The binder, an antibody Fv, covered one face of a helix in the antitoxin HicB from Rhodanobacteraceae, together with a neighboring acidic loop. This surface mixes small aliphatic and aromatic side chains with carboxylates and amides.

Target sequence: MSTHRCDRYTELGPYIAWLNKINDGEYTIVVQIADHLPECADLPFETEEQALLAADVFAHQLQQSVRGAAVGQAGL

Starting Fv: VH: EVQLVQSGAEVKKPGASVKVSCKASGYTFTSYIIHWVRQAPGQGLEWIGGILPSKGATVYRRKFQGRVTMTADTSTSTVYMELSSLRSEDTAVYYCAREEYYTAGGVWGQGTLVTVSS VL: DVQVTQSPSSLSASVGDRVTITCRSSQSTENSIRRDYLSWYLHKPGKAPQLLIYEASNRASGVPDRFSGSGSGTDFTLTISSLQPEDFATYYCMQFWKMRLTFGQGTKVEIK

This is the structural model for those sequences.
Amino acid sequence: MSTHRCDRYTELGPYIAWLNKINDGEYTIVVQIADHLPECADLPFETEEQALLAADVFAHQLQQSVRGAAVGQAGL
Amino acid sequence: EVQLVQSGAEVKKPGASVKVSCKASGYTFTSYIIHWVRQAPGQGLEWIGGILPSKGATVYRRKFQGRVTMTADTSTSTVYMELSSLRSEDTAVYYCAREEYYTAGGVWGQGTLVTVSS
Amino acid sequence: DVQVTQSPSSLSASVGDRVTITCRSSQSTENSIRRDYLSWYLHKPGKAPQLLIYEASNRASGVPDRFSGSGSGTDFTLTISSLQPEDFATYYCMQFWKMRLTFGQGTKVEIK
């Protein structure tokens, strides 16, 4: 079991992925954007590559949430 | 105007693969996740997965892991969903939808009927 | 996986009735930077789903005032204050949870 930091980017900016290797074939991801508390992904992944690609999706979604909250958006 | 336009209906045999396209226009293609959702006859809506086009990053519903592949071509603003090892229960209307504000989308493609029959 | 359960699975109603549909999720969407990401859709055969409500209670653009959403955490409600002929359809709630989307099983609203 090991954990290491990956500095990554989405179209909405930089973020940190904390990749946790549980065992061969089982990886979990914690995503941290800006000054917010880290958020765990809900499921393990089979490979490091799959985990990091999913982290990009998760980070993009979280970055969108922060932008929406900051501007007080209504409607679509 | 934001639009998602899907490829036409497909008829496939069991064991084959199908690849459905979804061409986006009217917005910055790389900035939005595209989701795929299907509805089989007499069934509810079922999420398949989503893709972030800028990196080709994907998340699939566990049920479809190993049978579905989603890709994006940024030069044509088009996402693709390929479903392999088709079965009769994969007969459905397949929709693409642009994620916005944590919804499946306010903008949906018109749907693509995929029929799997012997 | 998140489980999302709608109630009822179907109902019969008349034009002008008040209709209430509930949605229960096995996971709360609230956290430090996210709000209740529960949405409601209307779906008619042969048409794409139509977004009605997002973030539990916000009406999407062009959606009539008779549609309202409420609730938080794990329990959510869609209310149609006075059912119109065009409102006979199947309604879905959908929860966004950590990268993934989960639809409820749907509620079919039929004319009585």
């Amino acid at each position: 079991m090991s954990t290491h930091r990956c500095d990554r980017y989405t179209e909405l900016g930089p973020y940190i992925a904390w990749l946790n290797k549980i065992n061969d074939g089982e990886y979990t991801i914690v995503v941290q954007i800006a000054d917010h508390l880290p958020e765990c992904a809900d499921l393990p992944f089979e490979t490091e590559e799959q985990a990091l690609l999913a982290a990009d999706v998760f980070a993009h979604q979280l970055q969108q949430s922060v932008r929406g909250a900051a501007v007080g958006q209504a409607g679509l | 105007e934001v639009q998602l336009v899907q490829s036409g209906a497909e008829v496939k045999k069991p064991g084959a693969s199908v690849k459905v396209s979804c061409k986006a226009s009217g917005y910055t293609f790389t900035s939005y996740i595209i989701h795929w959702v299907r509805q089989a006859p007499g069934q509810g809506l079922e999420w398949i997965g989503g893709i972030l086009p800028s990196k080709g990053a994907t998340v699939y519903r566990r049920k479809f892991q190993g049978r579905v592949t989603m890709t994006a071509d940024t030069s044509t603003s088009t996402v693709y969903m390929e479903l392999s090892s088709l079965r009769s229960e994969d007969t459905a209307v397949y929709y693409c939808a642009r994620e916005e504000y944590y919804t499946a989308g306010g903008v949906w493609g018109q749907g693509t009927l995929v029929t799997v029959s012997s | 996986d998140v489980q999302v359960t709608q109630s009822p699975s179907s109902l019969s109603a008349s034009v002008g009735d008040r209709v209430t549909i509930t949605c229960r999720s096995s996971q709360s969407t609230e956290n430090s930077i996210r709000r209740d990401y529960l949405s409601w859709y209307l779906h008619k055969p042969g048409k794409a789903p139509q977004l009605l409500i997002y973030e539990a209670s916000n009406r999407a653009s062009g959606v009539p005032d008779r549609f309202s959403g409420s609730g938080s955490g794990t329990d959510f409600t869609l209310t149609i204050s006075s059912l119109q002929p065009e409102d006979f359809a199947t309604y879905y709630c959908m929860q966004f949870w950590k990268m993934r989307l989960t639809f409820g099983q749907g509620t079919k609203v039929e004319i009585k």

All structures here were predicted, and every verdict on binding was computed from their interfaces rather than measured. Binder residues are marked HC (heavy chain) or LC (light chain) and numbered sequentially along each chain, while unmarked residues belong to the target. Each variant was built on the incumbent, the best design up to that point.

## Variant 1: HC L52Q and LC F96H

HC Leu52 in CDR-H2 lay against His60, and LC Phe96 in CDR-L3 against Gln61, both on the target helix. Swapping in glutamine and histidine, respectively, gave a weaker predicted binder. The variant could not be placed reliably on the target. Making two nonpolar contacts more polar may have loosened the packing, though neither mutation could be blamed alone.

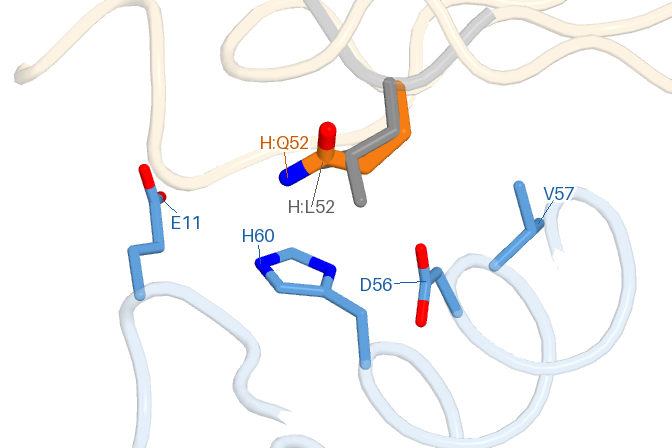
HC L52Q, with the old side chain in gray, the new one in orange, and target Glu11, Asp56, Val57 and His60 in blue. In every panel, a dashed line is a polar contact in that particular model; some don't hold up in repeat predictions, and the text doesn't count them.

## Variant 2: HC A57L and HC E99Y

HC Ala57 touched Leu53, while HC Glu99 in CDR-H3 rested against Gln61 and hydrogen-bonded to it. As a result of these mutations, predicted affinity was lost. No dependable binding mode emerged. Both replacements were bulkier, so crowding against the helix was plausible, as was loss of the bond to Gln61.

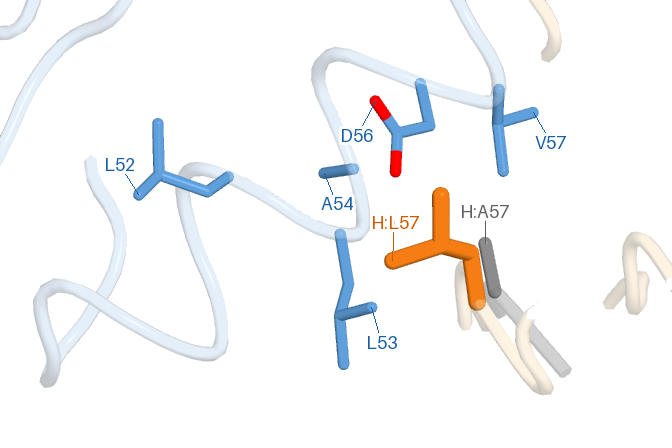
HC A57L, superimposed on the earlier design's pose, beside target Leu53, Ala54, Asp56 and Val57.

## Variant 3: HC K55P

HC Lys55 in CDR-H2 formed a salt bridge with Asp56 and a hydrogen bond to the Tyr9 backbone, while sitting near the like charge of Arg8. Upon mutation to proline, the complex was predicted to form less readily. Its geometry was uncertain, but proline has no hydrogen-bond donor to offer Asp56 or Tyr9, and its ring may also have distorted the loop.

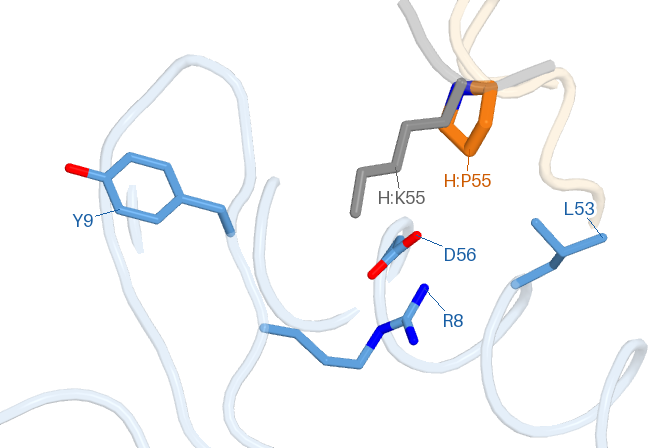
HC K55P with target Arg8, Tyr9, Leu53 and Asp56.

## Variant 4: HC Y101D and LC K98R

HC Tyr101 contacted Gln73 and Leu76 at the target's C-terminal end, hydrogen-bonding to the former, and LC Lys98 lay against Ala41 and Asp42. The binder with both mutations was a stronger predicted hit and became the incumbent.

HC Asp101 made no persistent contact. LC Arg98 formed a salt bridge with Glu39, hydrogen-bonded to the Cys40 backbone and reached Phe58. Elsewhere, the HC Ser31 backbone gained a bond to Gln64, and HC Tyr102 replaced LC Tyr37 as the hydrogen-bond partner of Ser65. Arginine's reach and multiple donors probably suited the acidic loop, but its share of the gain was not isolated.

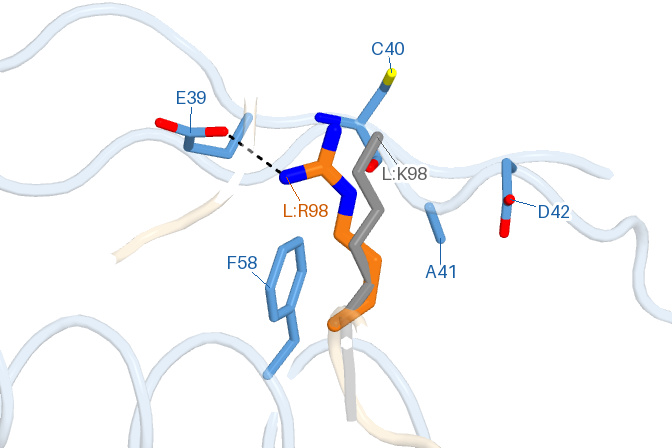
LC K98R with target Glu39, Cys40, Ala41, Asp42 and Phe58.

## Variant 5: HC V59A and LC Y37F

HC Val59 sat against Ala54, whereas LC Tyr37 now only grazed Ser65. For predicted binding, this pair was very harmful. No reliable complex was available to show why. Trimming the valine may have left a gap over the helix, or the tyrosine hydroxyl may have supported the binder's own loops.

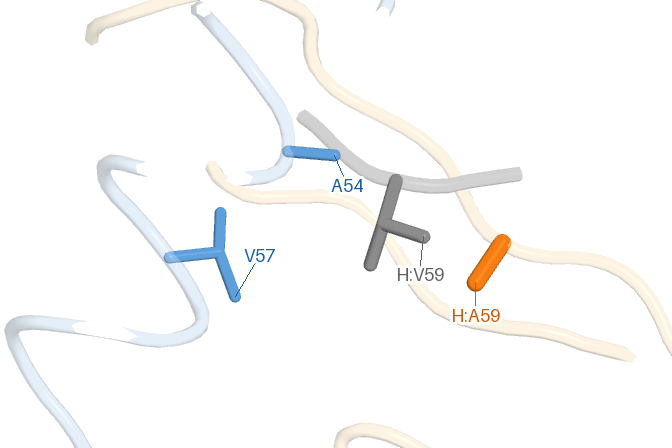
HC V59A with target Ala54 and Val57.

## Variant 6: HC T58I and LC N31Q

Both original residues were peripheral: HC Thr58 brushed Leu53, Ala54 and Val57, and LC Asn31 just reached Glu39. With isoleucine and glutamine swapped in, the binder ended up weaker in the prediction. Its placement was uncertain, and such faint contacts did not explain the loss.

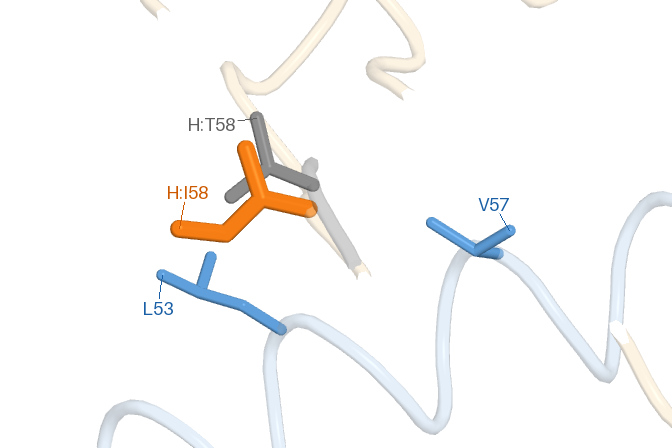
HC T58I with target Leu53 and Val57.

## Variant 7: HC T58D

Here HC Thr58 alone was changed, at the edge of the same nonpolar patch. As a result of the aspartate, computed affinity fell. Again the model settled on no clear arrangement. Since neither a nonpolar nor a charged replacement had fared well, threonine may have helped to shape CDR-H2, although only this variant tested the position alone.

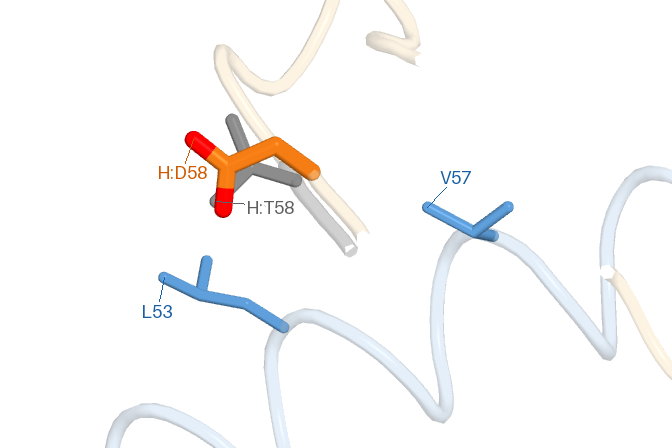
HC T58D with target Leu53 and Val57.

## Variant 8: LC N31R and LC R98H

LC Asn31 lightly touched Glu39, while LC Arg98 engaged Glu39, Cys40 and Phe58. Upon their mutation, the modelled complex formed about as readily as before, and the incumbent stayed.

LC His98 kept the bond to the Cys40 backbone and rested on Ala41, but made no salt bridge. LC Arg31 found no steady partner, and HC Tyr102 lost its bond to Ser65. Unless the two mutations offset each other, the salt bridge to Glu39 seemed dispensable.

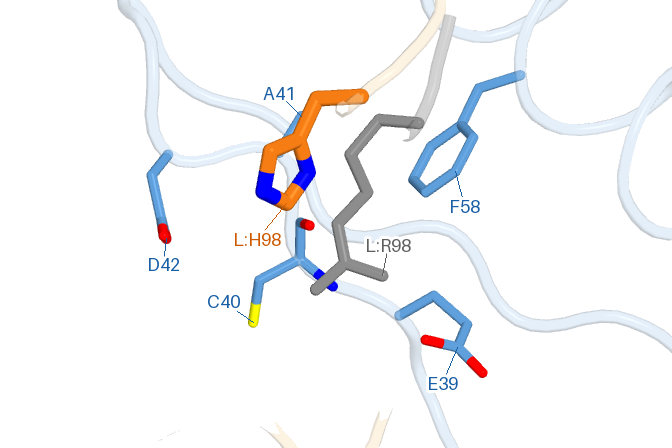
LC R98H with target Glu39, Cys40, Ala41, Asp42 and Phe58.

## Variant 9: HC E99D and LC S32E

HC Glu99 hydrogen-bonded to Gln61, and LC Ser32 had no consistent target contact. The binder carrying both mutations was a far weaker predicted hit than the incumbent. It had no trustworthy orientation. Aspartate, one methylene shorter, may have fallen short of Gln61, and the added glutamate may have been repelled by the acidic target surface.

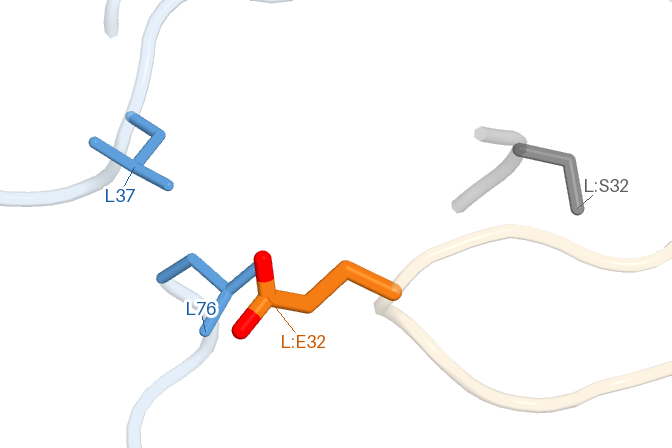
LC S32E, superimposed on the earlier design's pose, with target Leu37 and Leu76.

## Variant 10: LC R34H and LC R98L

LC Arg34 skimmed Ser65, while LC Arg98 made polar bonds to Glu39 and Cys40 and lay against Phe58. For binding to the target, replacing both was predicted to be severely harmful. The new contacts could not be assigned. Removing two positive charges near acidic residues was one possible cause, and leucine also lacked the side-chain donor that both arginine and histidine had offered Cys40.

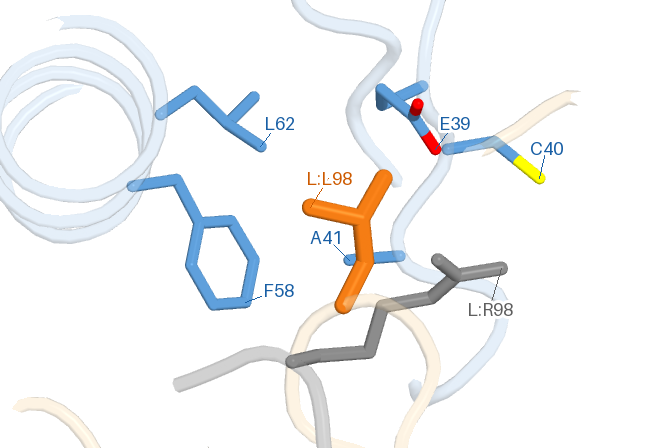
LC R98L with target Glu39, Cys40, Ala41, Phe58 and Leu62.

## Variant 11: LC M99P

LC Met99 in CDR-L3 lay across the hydrophobic patch of Ala54, Val57 and Phe58. Swapping in proline produced a far stronger predicted binder, which became the incumbent.

The Fv shifted on the target, with LC Pro99 nestled against Phe45, Val57 and Phe58. HC Ile33 gained contact with Val57, HC Leu52 with Asp56, and HC Arg62 with Glu46, although the hydrogen bonds to Ser65 and Cys40 were lost. Proline probably stiffened the loop while presenting a compact ring to the aromatic residues, allowing a better overall fit.

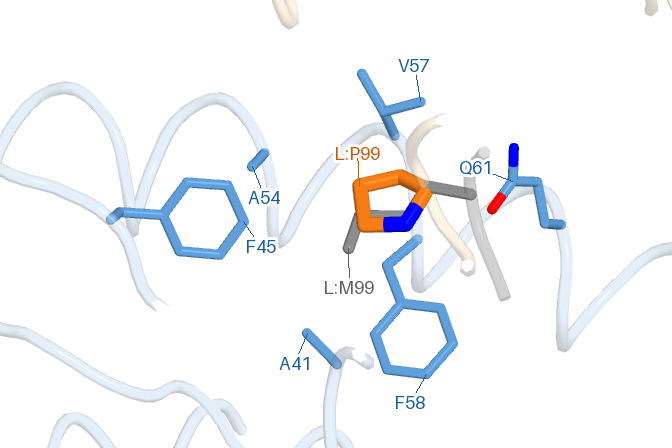
LC M99P with target Ala41, Phe45, Ala54, Val57, Phe58 and Gln61.

## Variant 12: HC K55N and LC R98G

HC Lys55 still bonded to Asp56 and Tyr9, close to Arg8. LC Arg98 paired with Glu39, touched Phe58 and now bonded to Asp42 through its backbone. As a result of the two mutations, predicted affinity was gained, and both were carried forward.

HC Asn55 hydrogen-bonded to Asp56, and LC Gly98 kept the backbone-to-backbone bond with Asp42. The LC Arg100 backbone gained a bond to Asp42, LC Pro99 reached Ala41, and HC Arg62 traded Glu46 for the Pro44 backbone. Asparagine may have relieved repulsion from Arg8, and glycine may have let CDR-L3 settle against the target loop, but the two effects could not be separated.

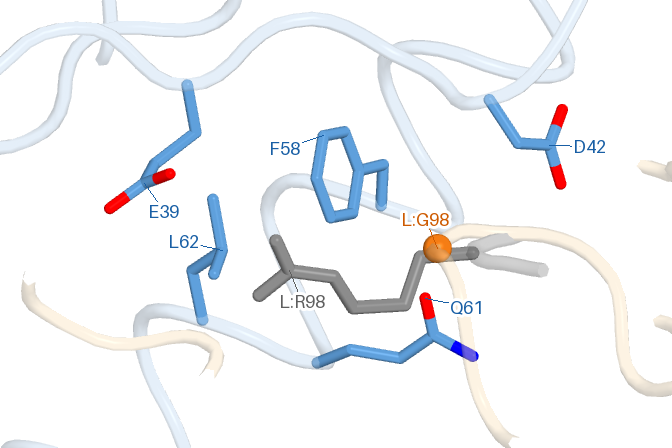
LC R98G with target Glu39, Asp42, Phe58, Gln61 and Leu62.

## Variant 13: LC P99D

LC Pro99 contacted Ala41, Val57 and Phe58, and its backbone hydrogen-bonded to Gln61. Upon mutation to aspartate, the complex was expected to form far less readily.

LC Asp99 sat against Ala54, Val57 and Phe58. LC Gly98 lost its bond to Asp42 and LC Phe96 left Gln61, although LC Ser32 gained bonds to Glu39. The likely costs were stripping water from a carboxylate on a nonpolar patch and giving up proline's rigidity.

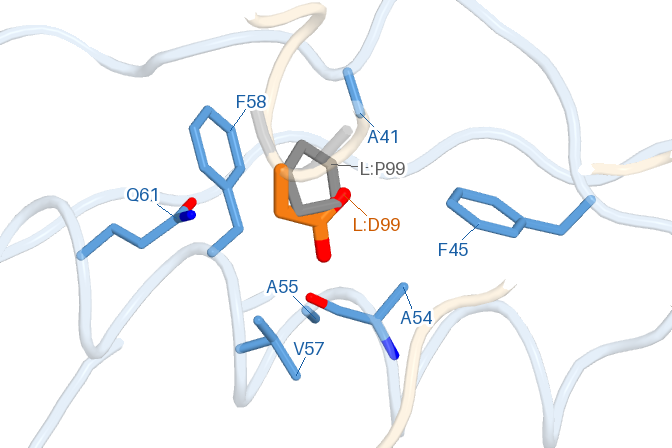
LC P99D with target Ala41, Phe45, Ala54, Val57, Phe58 and Gln61.

## Variant 14: HC L52D

HC Leu52 provided a nonpolar contact for His60. The binder with aspartate there was a much weaker computed hit than the incumbent.

HC Asp52 still touched His60 and even hydrogen-bonded to it. However, HC Ser31 lost its backbone bonds to His60 and Gln64, and HC Ser54 its bond to Glu11. A negative charge near Asp56 and Glu11 may have disturbed this network, at a cost the new bond could not repay.

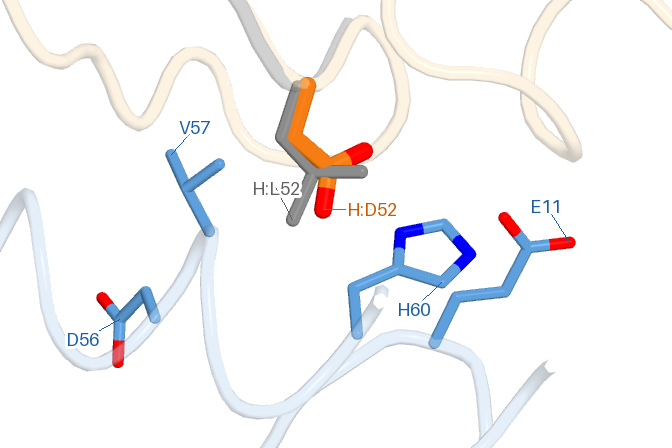
HC L52D with target Glu11, Asp56, Val57 and His60.

## Variant 15: LC R100I

LC Arg100 held Asp42 through both a salt bridge and a backbone hydrogen bond, and leaned on Phe45. For predicted binding, isoleucine was harmful.

LC Ile100 touched only Leu43, and the backbone bonds from LC Gly98 to Asp42 and from LC Pro99 to Gln61 disappeared. Arginine therefore seemed to anchor this stretch of CDR-L3 as well as supplying a complementary charge.

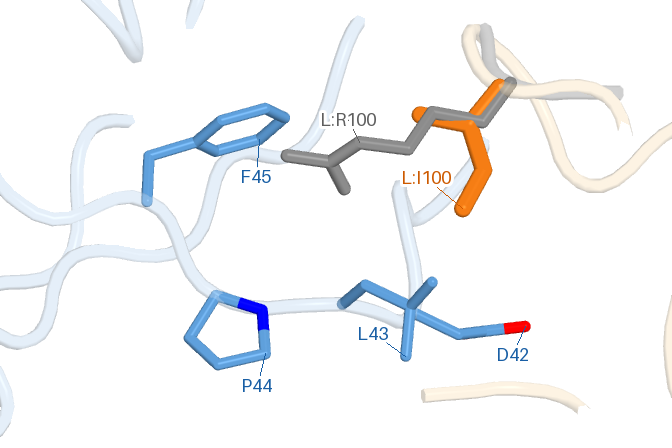
LC R100I with target Asp42, Leu43, Pro44 and Phe45.

## What the target favored

The best design was variant 12, predicted to bind far better than the starting Fv. It carried HC K55N, HC Y101D, LC K98G (by way of arginine) and LC M99P.

Final Fv: VH: EVQLVQSGAEVKKPGASVKVSCKASGYTFTSYIIHWVRQAPGQGLEWIGGILPSNGATVYRRKFQGRVTMTADTSTSTVYMELSSLRSEDTAVYYCAREEDYTAGGVWGQGTLVTVSS VL: DVQVTQSPSSLSASVGDRVTITCRSSQSTENSIRRDYLSWYLHKPGKAPQLLIYEASNRASGVPDRFSGSGSGTDFTLTISSLQPEDFATYYCMQFWGPRLTFGQGTKVEIK

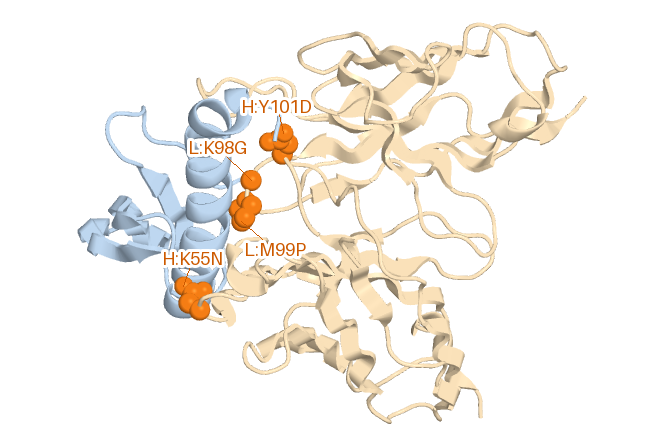
The whole final complex, with the target in pale blue, the binder in pale orange and the side chains that differ from the start as orange spheres.

The predictions favored a CDR-L3 that spanned the target's helix and acidic loop. That meant a compact, rigid, nonpolar residue at LC 99 against Val57 and Phe58, and arginine at LC 100 against Asp42 and Phe45. With LC Pro99 in place, a backbone bond to Asp42 appeared sufficient at LC 98.

Along the helix, the preferred design placed nonpolar HC Ile33, HC Leu52, HC Ala57, HC Val59 and LC Phe96 against the stretch from Leu53 to Gln61. Polar partners accompanied them: HC Asn55 for Asp56, HC Glu99 for Gln61, HC Tyr102 for Ser65, and the HC Ser31 backbone for His60 and Gln64. Most of these preferences rested on paired mutations or modelled contacts alone.

The clearest things to avoid, judging from the predictions for single mutations, were aspartate at HC 52, HC 58 or LC 99, proline at HC 55, and trading the arginine at LC 100 for a hydrophobic side chain such as isoleucine.